The target is a helix-turn-helix transcriptional regulator from the Terrabacteria group, possibly just one domain of it.

Target sequence: MTNSKQINIYNVIGKNIKKYRKEKGFTQRKLAETLLLSESFIAKLESDTYQTISIDTLEQIAIFLNVDITNFFDKSIVEEKKELVMS

Starting nanobody, numbered sequentially along the chain: QVQLVESGGGLVQAGGSLRLSCAASGNIRNVLYVGWYRQTPGSQRELVATILNPRRGTAGNTNYVDSVKGRFTISGDNAKNTVYLQMSSLKPEDTAVYYCNLVQLSPSSNKQEDYWGQGTQVTVSS

Predicted complex (target, then binder):
């Protein structure tokens, strides 16, 4: 349980948005453009910085990416992966 | 694979109305996005209005740039594979070539496909 103190829900949301955006082949610019959001906002949302998002905006992202909104809350996306190779 | 044909442009007096149509044909399936864009000579293409995932049938799936809010309405007719831009209270600054953009997921690869129409001219006289 090495990283539990630093996980916040907006990093979980942003990293999951990044995952699904990339799976569908969209740039941050295209996602921002279609939703009338700034590219900077999308970049911050998908980064390790603290960037909030409204539920309404998150729903529009889910509609656009054609995914269930609950997929953006999957915490496994931010869990530490570096411990799998310990000797 | 998908062809888009815009129509409904023309010359209209300021304060008038036009309805643009974007008729899609071909292999249309998982449409994620249809947008109307416009462009004047010497400028970049500008987004005007969007409708997200029109076949999903969900409310709150449209967006407008501030300069057209209250004057333009984007809507879809899924039975006709057609998206409309109803333009009212037209101003000379609305003069542009209007383009339709459709983005869908490929039926075979689940990757995005991005299609554009050839454009339709809208000219608003003062």
């Amino acid at each position: 349980m090495t990283n539990s103190k630093q996980i916040n829900i907006y990093n979980v949301i942003g990293k999951n948005i990044k995952k699904y955006r990339k799976e569908k082949g969209f740039t941050q610019r295209k996602l921002a453009e279609t939703l009338l959001l700034s590219e900077s906002f999308i970049a911050k949302l998908e980064s390790d910085t603290y960037q909030t998002i409204s539920i309404d905006t998150l729903e529009q992202i889910a509609i656009f990416l054609n995914v269930d909104i609950t997929n953006f809350f999957d915490k496994s996306i931010v869990e530490e992966k570096k411990e799998l190779v310990m000797s | 694979q998908v062809q888009l044909v815009e129509s409904g442009g023309g010359l209209v007096q300021a304060g008038g109305s036009l309805r643009l149509s974007c008729a899609a044909s071909g292999n249309i399936r998982n449409v994620l996005y249809v947008g109307w864009y416009r462009q004047t000579p010497g400028s970049q293409r500008e987004l005007v209005a969007t409708i997200l995932n029109p076949r999903r049938g969900t409310a709150g799936n449209t967006n407008y740039v501030d300069s057209v809010k209250g004057r333009f309405t984007i809507s879809g007719d899924n039975a006709k594979n057609t998206v409309y831009l109803q333009m009212s209270s037209l101003k000379p600054e609305d003069t542009a070539v209007y383009y339709c953009n459709l983005v869908q997921l490929s039926p075979s690869s689940n990757k995005q496909e991005d299609y554009w129409g050839q454009g339709t001219q809208v000219t608003v006289s003062s």

All structures here are computed, and so is every verdict on whether a change helps, harms or preserves binding.

## Round 1: positions 32 and 33

The nanobody's CDR1 takes two mutations, L to N at position 32 and Y to S at position 33. In this variant, the predicted bond with the target is far stronger than in the starting design.

The start cannot be placed reliably on the target. Now N32 rests against the target's F26 and F64 and hydrogen-bonds to the F64 backbone, while S33 also touches F64. Smaller side chains may let the loop settle against these aromatic rings. Both mutations carry forward.

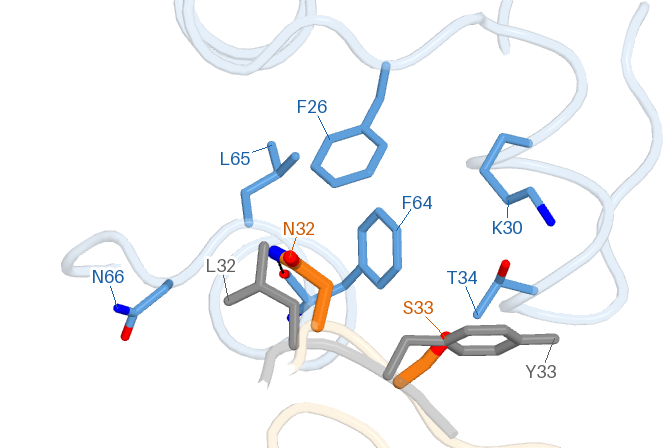
L to N at 32 and Y to S at 33 near target F26, T34 and F64, with old side chains gray, new ones orange and target residues blue. The close-ups each come from a single predicted structure, whose polar contacts are dashed; the text follows the consensus of the predictions, so the two can differ.

## Round 2: positions 33 and 56

The mutations are S to A at position 33 in CDR1 and R to S at position 56 in CDR2. Honestly, this mutant looks like a wash in the prediction.

A33 touches the target's F64 just as serine does, so the hydroxyl seems dispensable. S56 gives up arginine's contact with target I63 and its hydrogen bond to the A62 backbone. The binder's N101 gains a hydrogen bond to target K30, which may compensate. Neither mutation is kept.

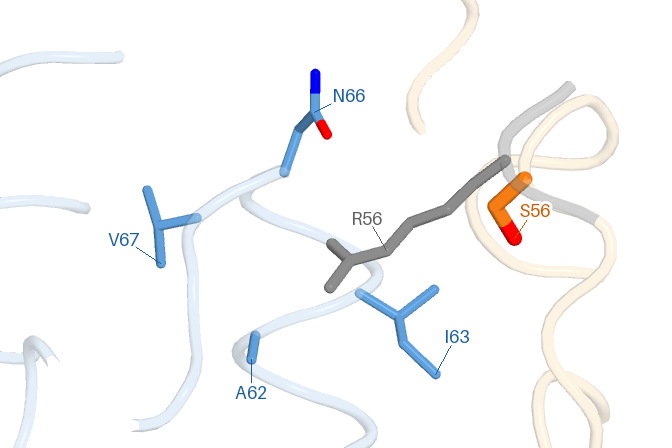
R to S at 56, with target A62, I63 and N66.

## Round 3: positions 32 and 53

Next come N to F at position 32 and, in CDR2, N to V at position 53. Seemingly, the variant's predicted affinity is far lower than that of the best design so far.

No dependable complex emerges. Both asparagines hydrogen-bond to the target, N32 to the F64 backbone and N53 to the I63 backbone and N66. Hydrophobic side chains cannot replace those bonds, which may explain why this pair is dropped.

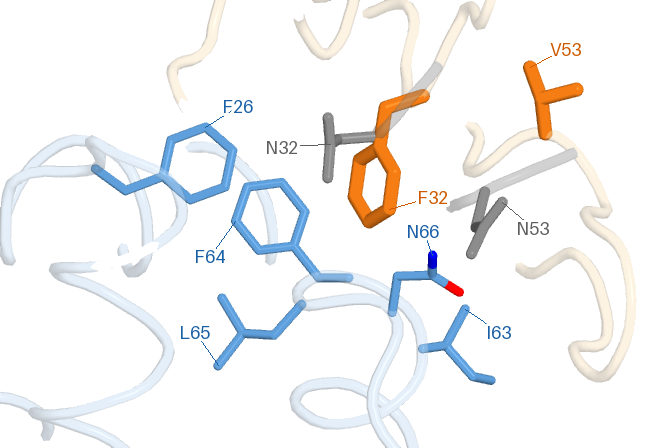
N to F at 32 and N to V at 53, with target F26, I63, F64 and N66.

## Round 4: positions 50 and 111

This round tries T to P at position 50 in CDR2 and K to V at position 111 in CDR3. From what the model says, the pair likely diminishes binding sharply.

The variant has no settled placement and is discarded. T50 lies against the target's T34 and hydrogen-bonds to its backbone, whereas K111 only grazes target G25. Proline, which cannot donate a hydrogen bond and can distort a strand, is the likelier culprit.

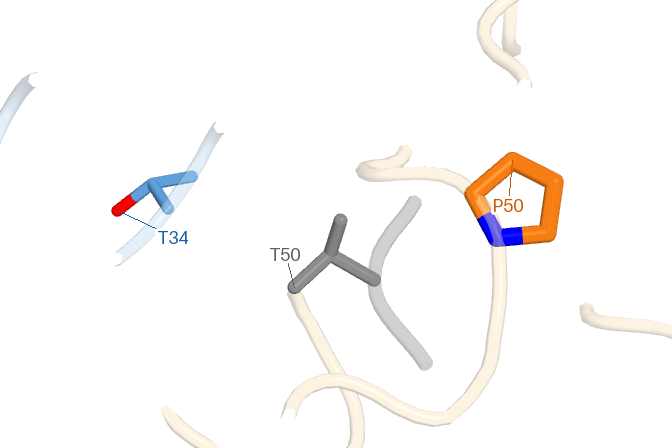
T to P at 50, with target T34.

## Round 5: positions 52 and 112

CDR2 receives L to N at position 52, and CDR3 receives Q to K at position 112. With these in place, the modelled binder appears to underperform the best design so far by a wide margin.

L52 nestles among the target's L35, Q60 and F64, a largely greasy patch ill suited to asparagine. Q112 touches target F26 and K30, so lysine there could bring two positive charges together. Either might explain why no convincing complex forms, and both are rejected.

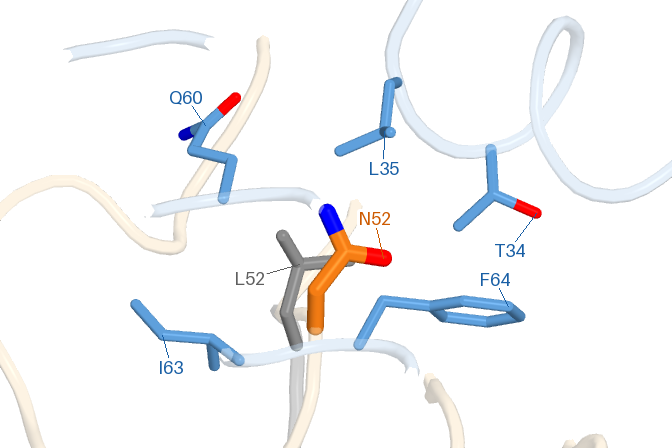
L to N at 52, with the variant laid onto the earlier design's pose near target L35, Q60 and F64.

## Round 6: positions 58 and 112

The mutations are T to Y at position 58 in CDR2 and Q to P at position 112. They render the binder more potent at binding the target, as computed.

Y58 keeps threonine's contact with target I63 and adds a hydrogen bond to N66. P112 lies against the target's G25 and F26 in place of F26 and K30, and its rigid ring may steady CDR3. Elsewhere, the binder's L52 shifts from Q60 to I63, S33 leaves F64, and N53 stops packing against I63. Both mutations carry forward, with the credit undivided.

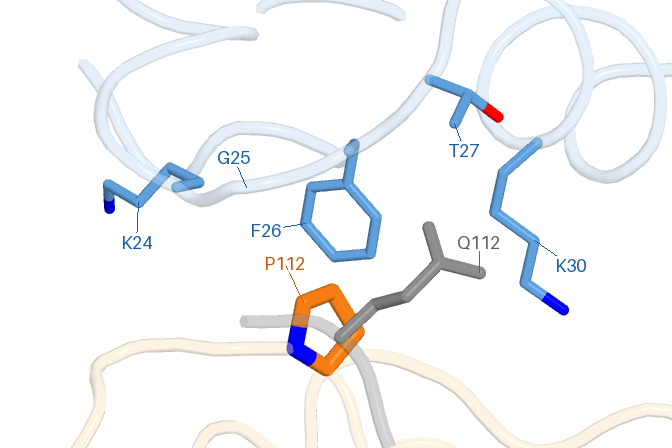
Q to P at 112, with target G25, F26 and K30.

## Round 7: positions 32 and 50

Here the changes are N to K at position 32 and T to I at position 50. In this variant, the predicted bond with the target is weaker than in the best design so far.

K32 still touches target F26 and hydrogen-bonds to the F64 backbone, but no longer packs against F64. I50 touches target T34, as threonine does in the best design so far. The binder's L105 loses F26, while L52 regains Q60. The backbone bond alone, it seems, does not secure a good fit. Neither mutation stays.

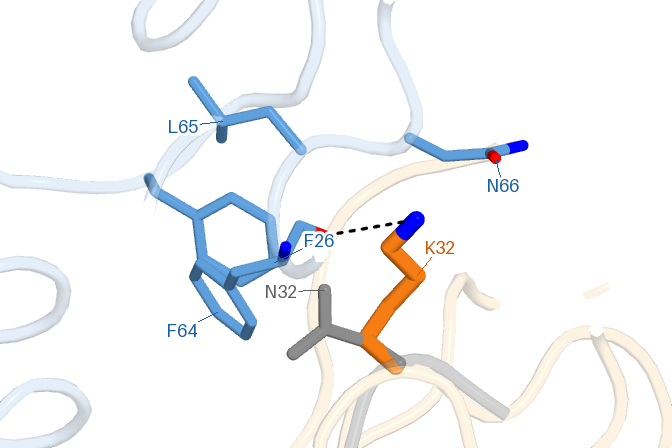
N to K at 32, with target F26 and F64.

## Round 8: positions 33 and 52

This round pairs S to K at position 33 with L to V at position 52. Honestly, the modelled mutant looks like a big step backward.

Its position on the target is unresolved. Valine may be too short to reach L35, I63 and F64, the target residues that L52 touches. S33 only brushes target T34, but a long, charged lysine may not fit there. Both are set aside.

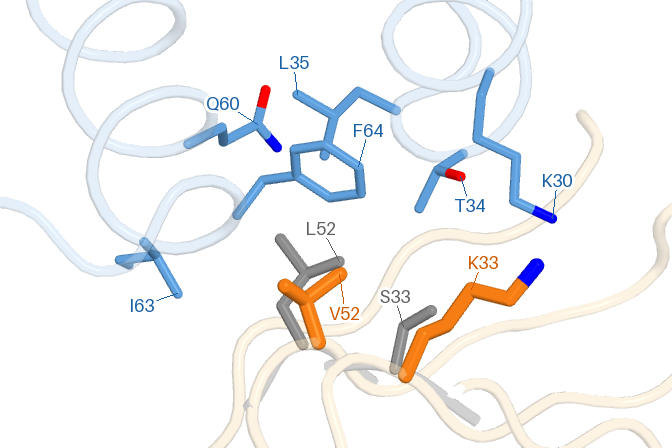
L to V at 52 and S to K at 33, with target T34, L35, I63 and F64.

## Round 9: positions 50 and 105

The mutations are T to N at position 50 and, in CDR3, L to P at position 105. Seemingly, the variant's predicted affinity is higher than that of the best design so far.

N50 trades packing against target T34 for a hydrogen bond to its backbone, while P105 gives up leucine's contact with F26. The binder's framework Y37 gains a hydrogen bond to target E33, S33 returns to F64, and L52 moves from I63 back to Q60. Y58 loses its bond to N66. Better polar pairing around E33 and T34 may outweigh the losses, though neither mutation is tested alone. Both carry forward.

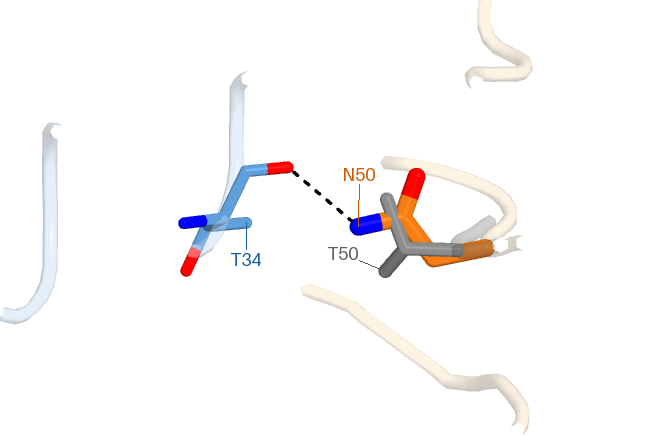
T to N at 50, with target T34.

## Round 10: positions 32 and 52

Now come N to W at position 32 and L to Y at position 52. From what the model says, the pair likely diminishes binding greatly.

N32 and L52 both touch the target's F64, and two bulky rings probably crowd that spot. No reliable complex is found, so neither is kept.

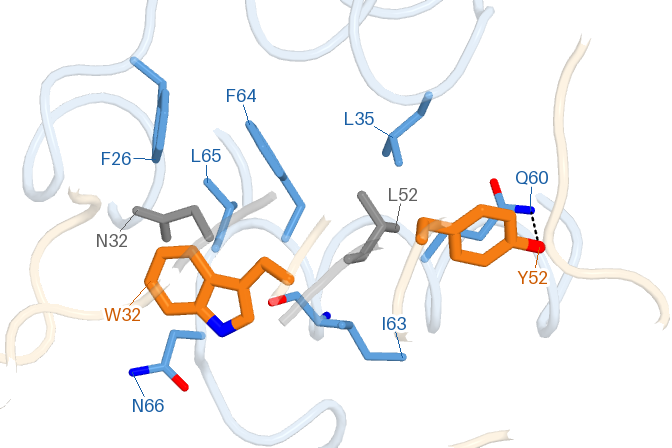
N to W at 32 and L to Y at 52, with target F26, L35, Q60 and F64.

## Round 11: positions 106 and 110

CDR3 takes S to G at position 106 and N to G at position 110. With these in place, the modelled binder appears to match the best design so far.

Position 106 has no lasting target contact either way, and both versions of 110 merely skim the target's K24 and G25. These side chains apparently contribute little, and the glycines are not adopted.

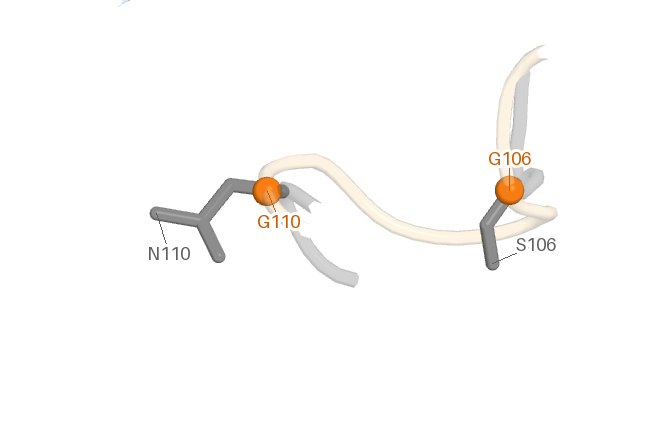
S to G at 106 and N to G at 110, with no target residue close enough to be drawn.

## Round 12: positions 30 and 111

The mutations are N to S at position 30 in CDR1 and K to P at position 111. They render the binder neither more nor less potent at binding the target, as computed.

S30 picks up a faint touch on target N66, where asparagine has no stable contact, and P111 loses lysine's faint touch on G25. Both positions seem peripheral, and the best design so far stands.

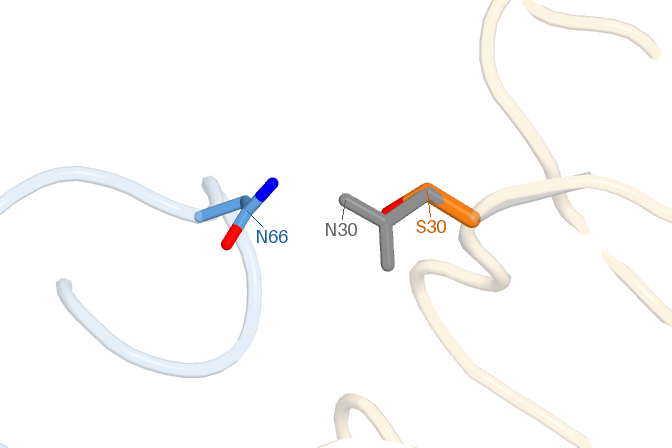
N to S at 30, with target N66.

## Round 13: positions 32 and 114

This round combines N to V at position 32 with D to Y at position 114 in CDR3. In this variant, the predicted bond with the target is far weaker than in the best design so far.

V32 still touches the target's F26 and F64 but lacks the backbone hydrogen bond. Y114 leans on target K30, where aspartate forms a salt bridge, and the binder's S33 loses F64. Packing seems a poor substitute for these polar links, and the pair is dropped.

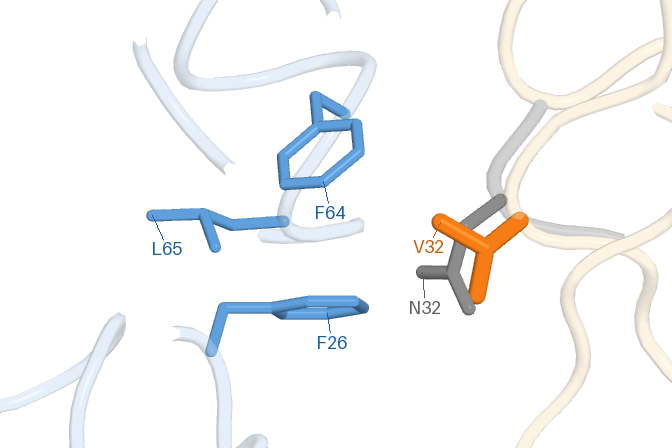
N to V at 32, with target F26 and F64.

## Round 14: positions 50 and 112

The changes are N to L at position 50 and P to L at position 112. Honestly, the modelled mutant looks like a major step backward.

Leucine's side chain cannot make N50's hydrogen bond to the target's T34 backbone, and it may fit against G25 and F26 less neatly than P112 does. With no trustworthy complex to inspect, the cause stays uncertain. Both are discarded.

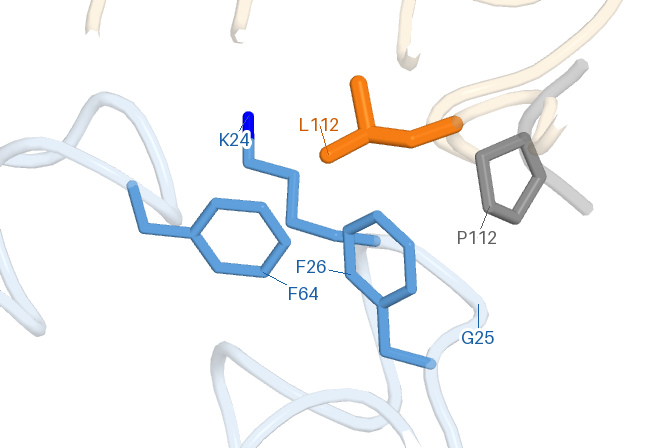
P to L at 112, with target G25 and F26.

## Round 15: positions 33 and 52

Here the mutations are S to T at position 33 and L to E at position 52. Seemingly, the variant's predicted affinity is far lower than that of the best design so far.

The binder finds no clear seat on the target. Glutamate would bury a charge beside target L35 and F64, a probable penalty, and threonine's extra methyl could crowd F64. Neither carries forward.

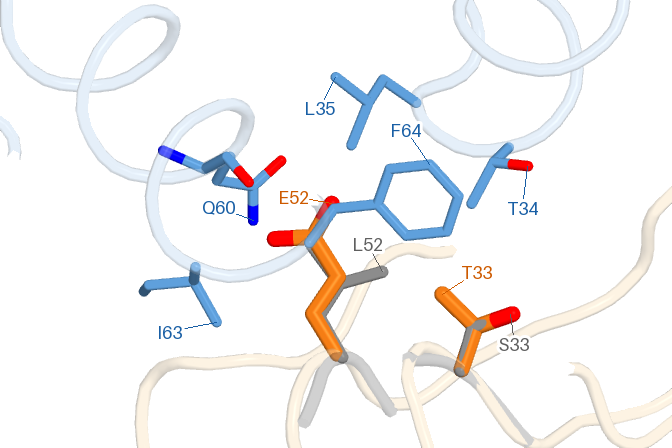
L to E at 52 and S to T at 33, with the variant laid onto the earlier design's pose near target L35, Q60 and F64.

## Round 16: positions 32 and 58

This round tries N to I at position 32 and Y to L at position 58. From what the model says, the pair likely diminishes binding severely.

Like valine, I32 touches the target's F26 and F64 without the backbone hydrogen bond, and that shared loss is a plausible cause. L58 keeps tyrosine's contact with target I63. The binder's L52 swaps Q60 for I63 and R56 gains a hydrogen bond to N66, while S33 and N53 lose their packing against F64 and I63, respectively. Neither mutation is kept.

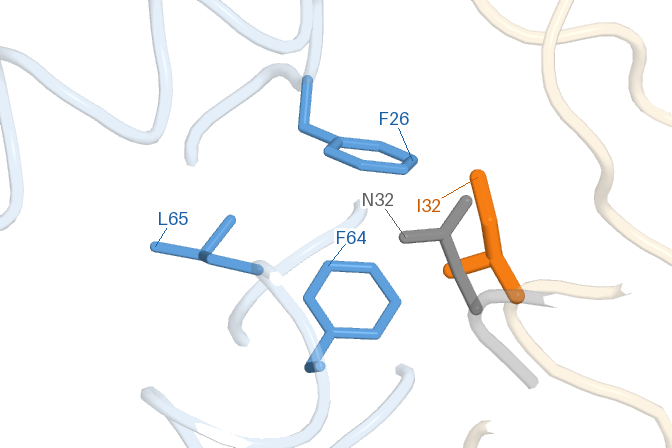
N to I at 32, with target F26 and F64.

## What this target wants

The best design overall comes from round 9 and carries N32, S33, N50, Y58, P105 and P112. It has a confidently modelled interface and is predicted to bind far better than the start.

Final sequence: QVQLVESGGGLVQAGGSLRLSCAASGNIRNVNSVGWYRQTPGSQRELVANILNPRRGYAGNTNYVDSVKGRFTISGDNAKNTVYLQMSSLKPEDTAVYYCNLVQPSPSSNKPEDYWGQGTQVTVSS

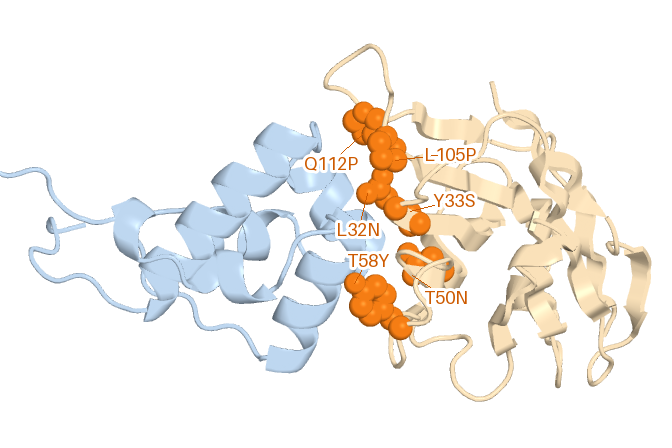
The whole final complex, with the target pale blue, the binder pale orange and side chains that differ from the start as orange spheres.

The predictions favor covering the target's hydrophobic F26, L35, I63 and F64 with well-sized side chains, surrounded by polar links. On the binder, that means leucine at 52, a small serine or alanine at 33, tyrosine at 58 against I63, and V103 and P112 against F26. Asparagines at 32, 50 and 53 reach the target's backbone at F64, T34 and I63, and D114 pairs with target K30. The framework helps too: Y37 bonds to target E33, L47 touches T34 and L36, N61 touches I63, and G60, T62 and N63 bond to Q60.

Because mutations come in pairs, individual effects remain inferences. Still, the predictions argue against hydrophobic residues at binder position 32, bulk at 33, proline or aliphatic residues at 50, smaller, polar or aromatic replacements for L52, and removing the charge at 114. Positions 30, 56, 106, 110 and 111 appear tolerant, with little gained from the substitutions tried.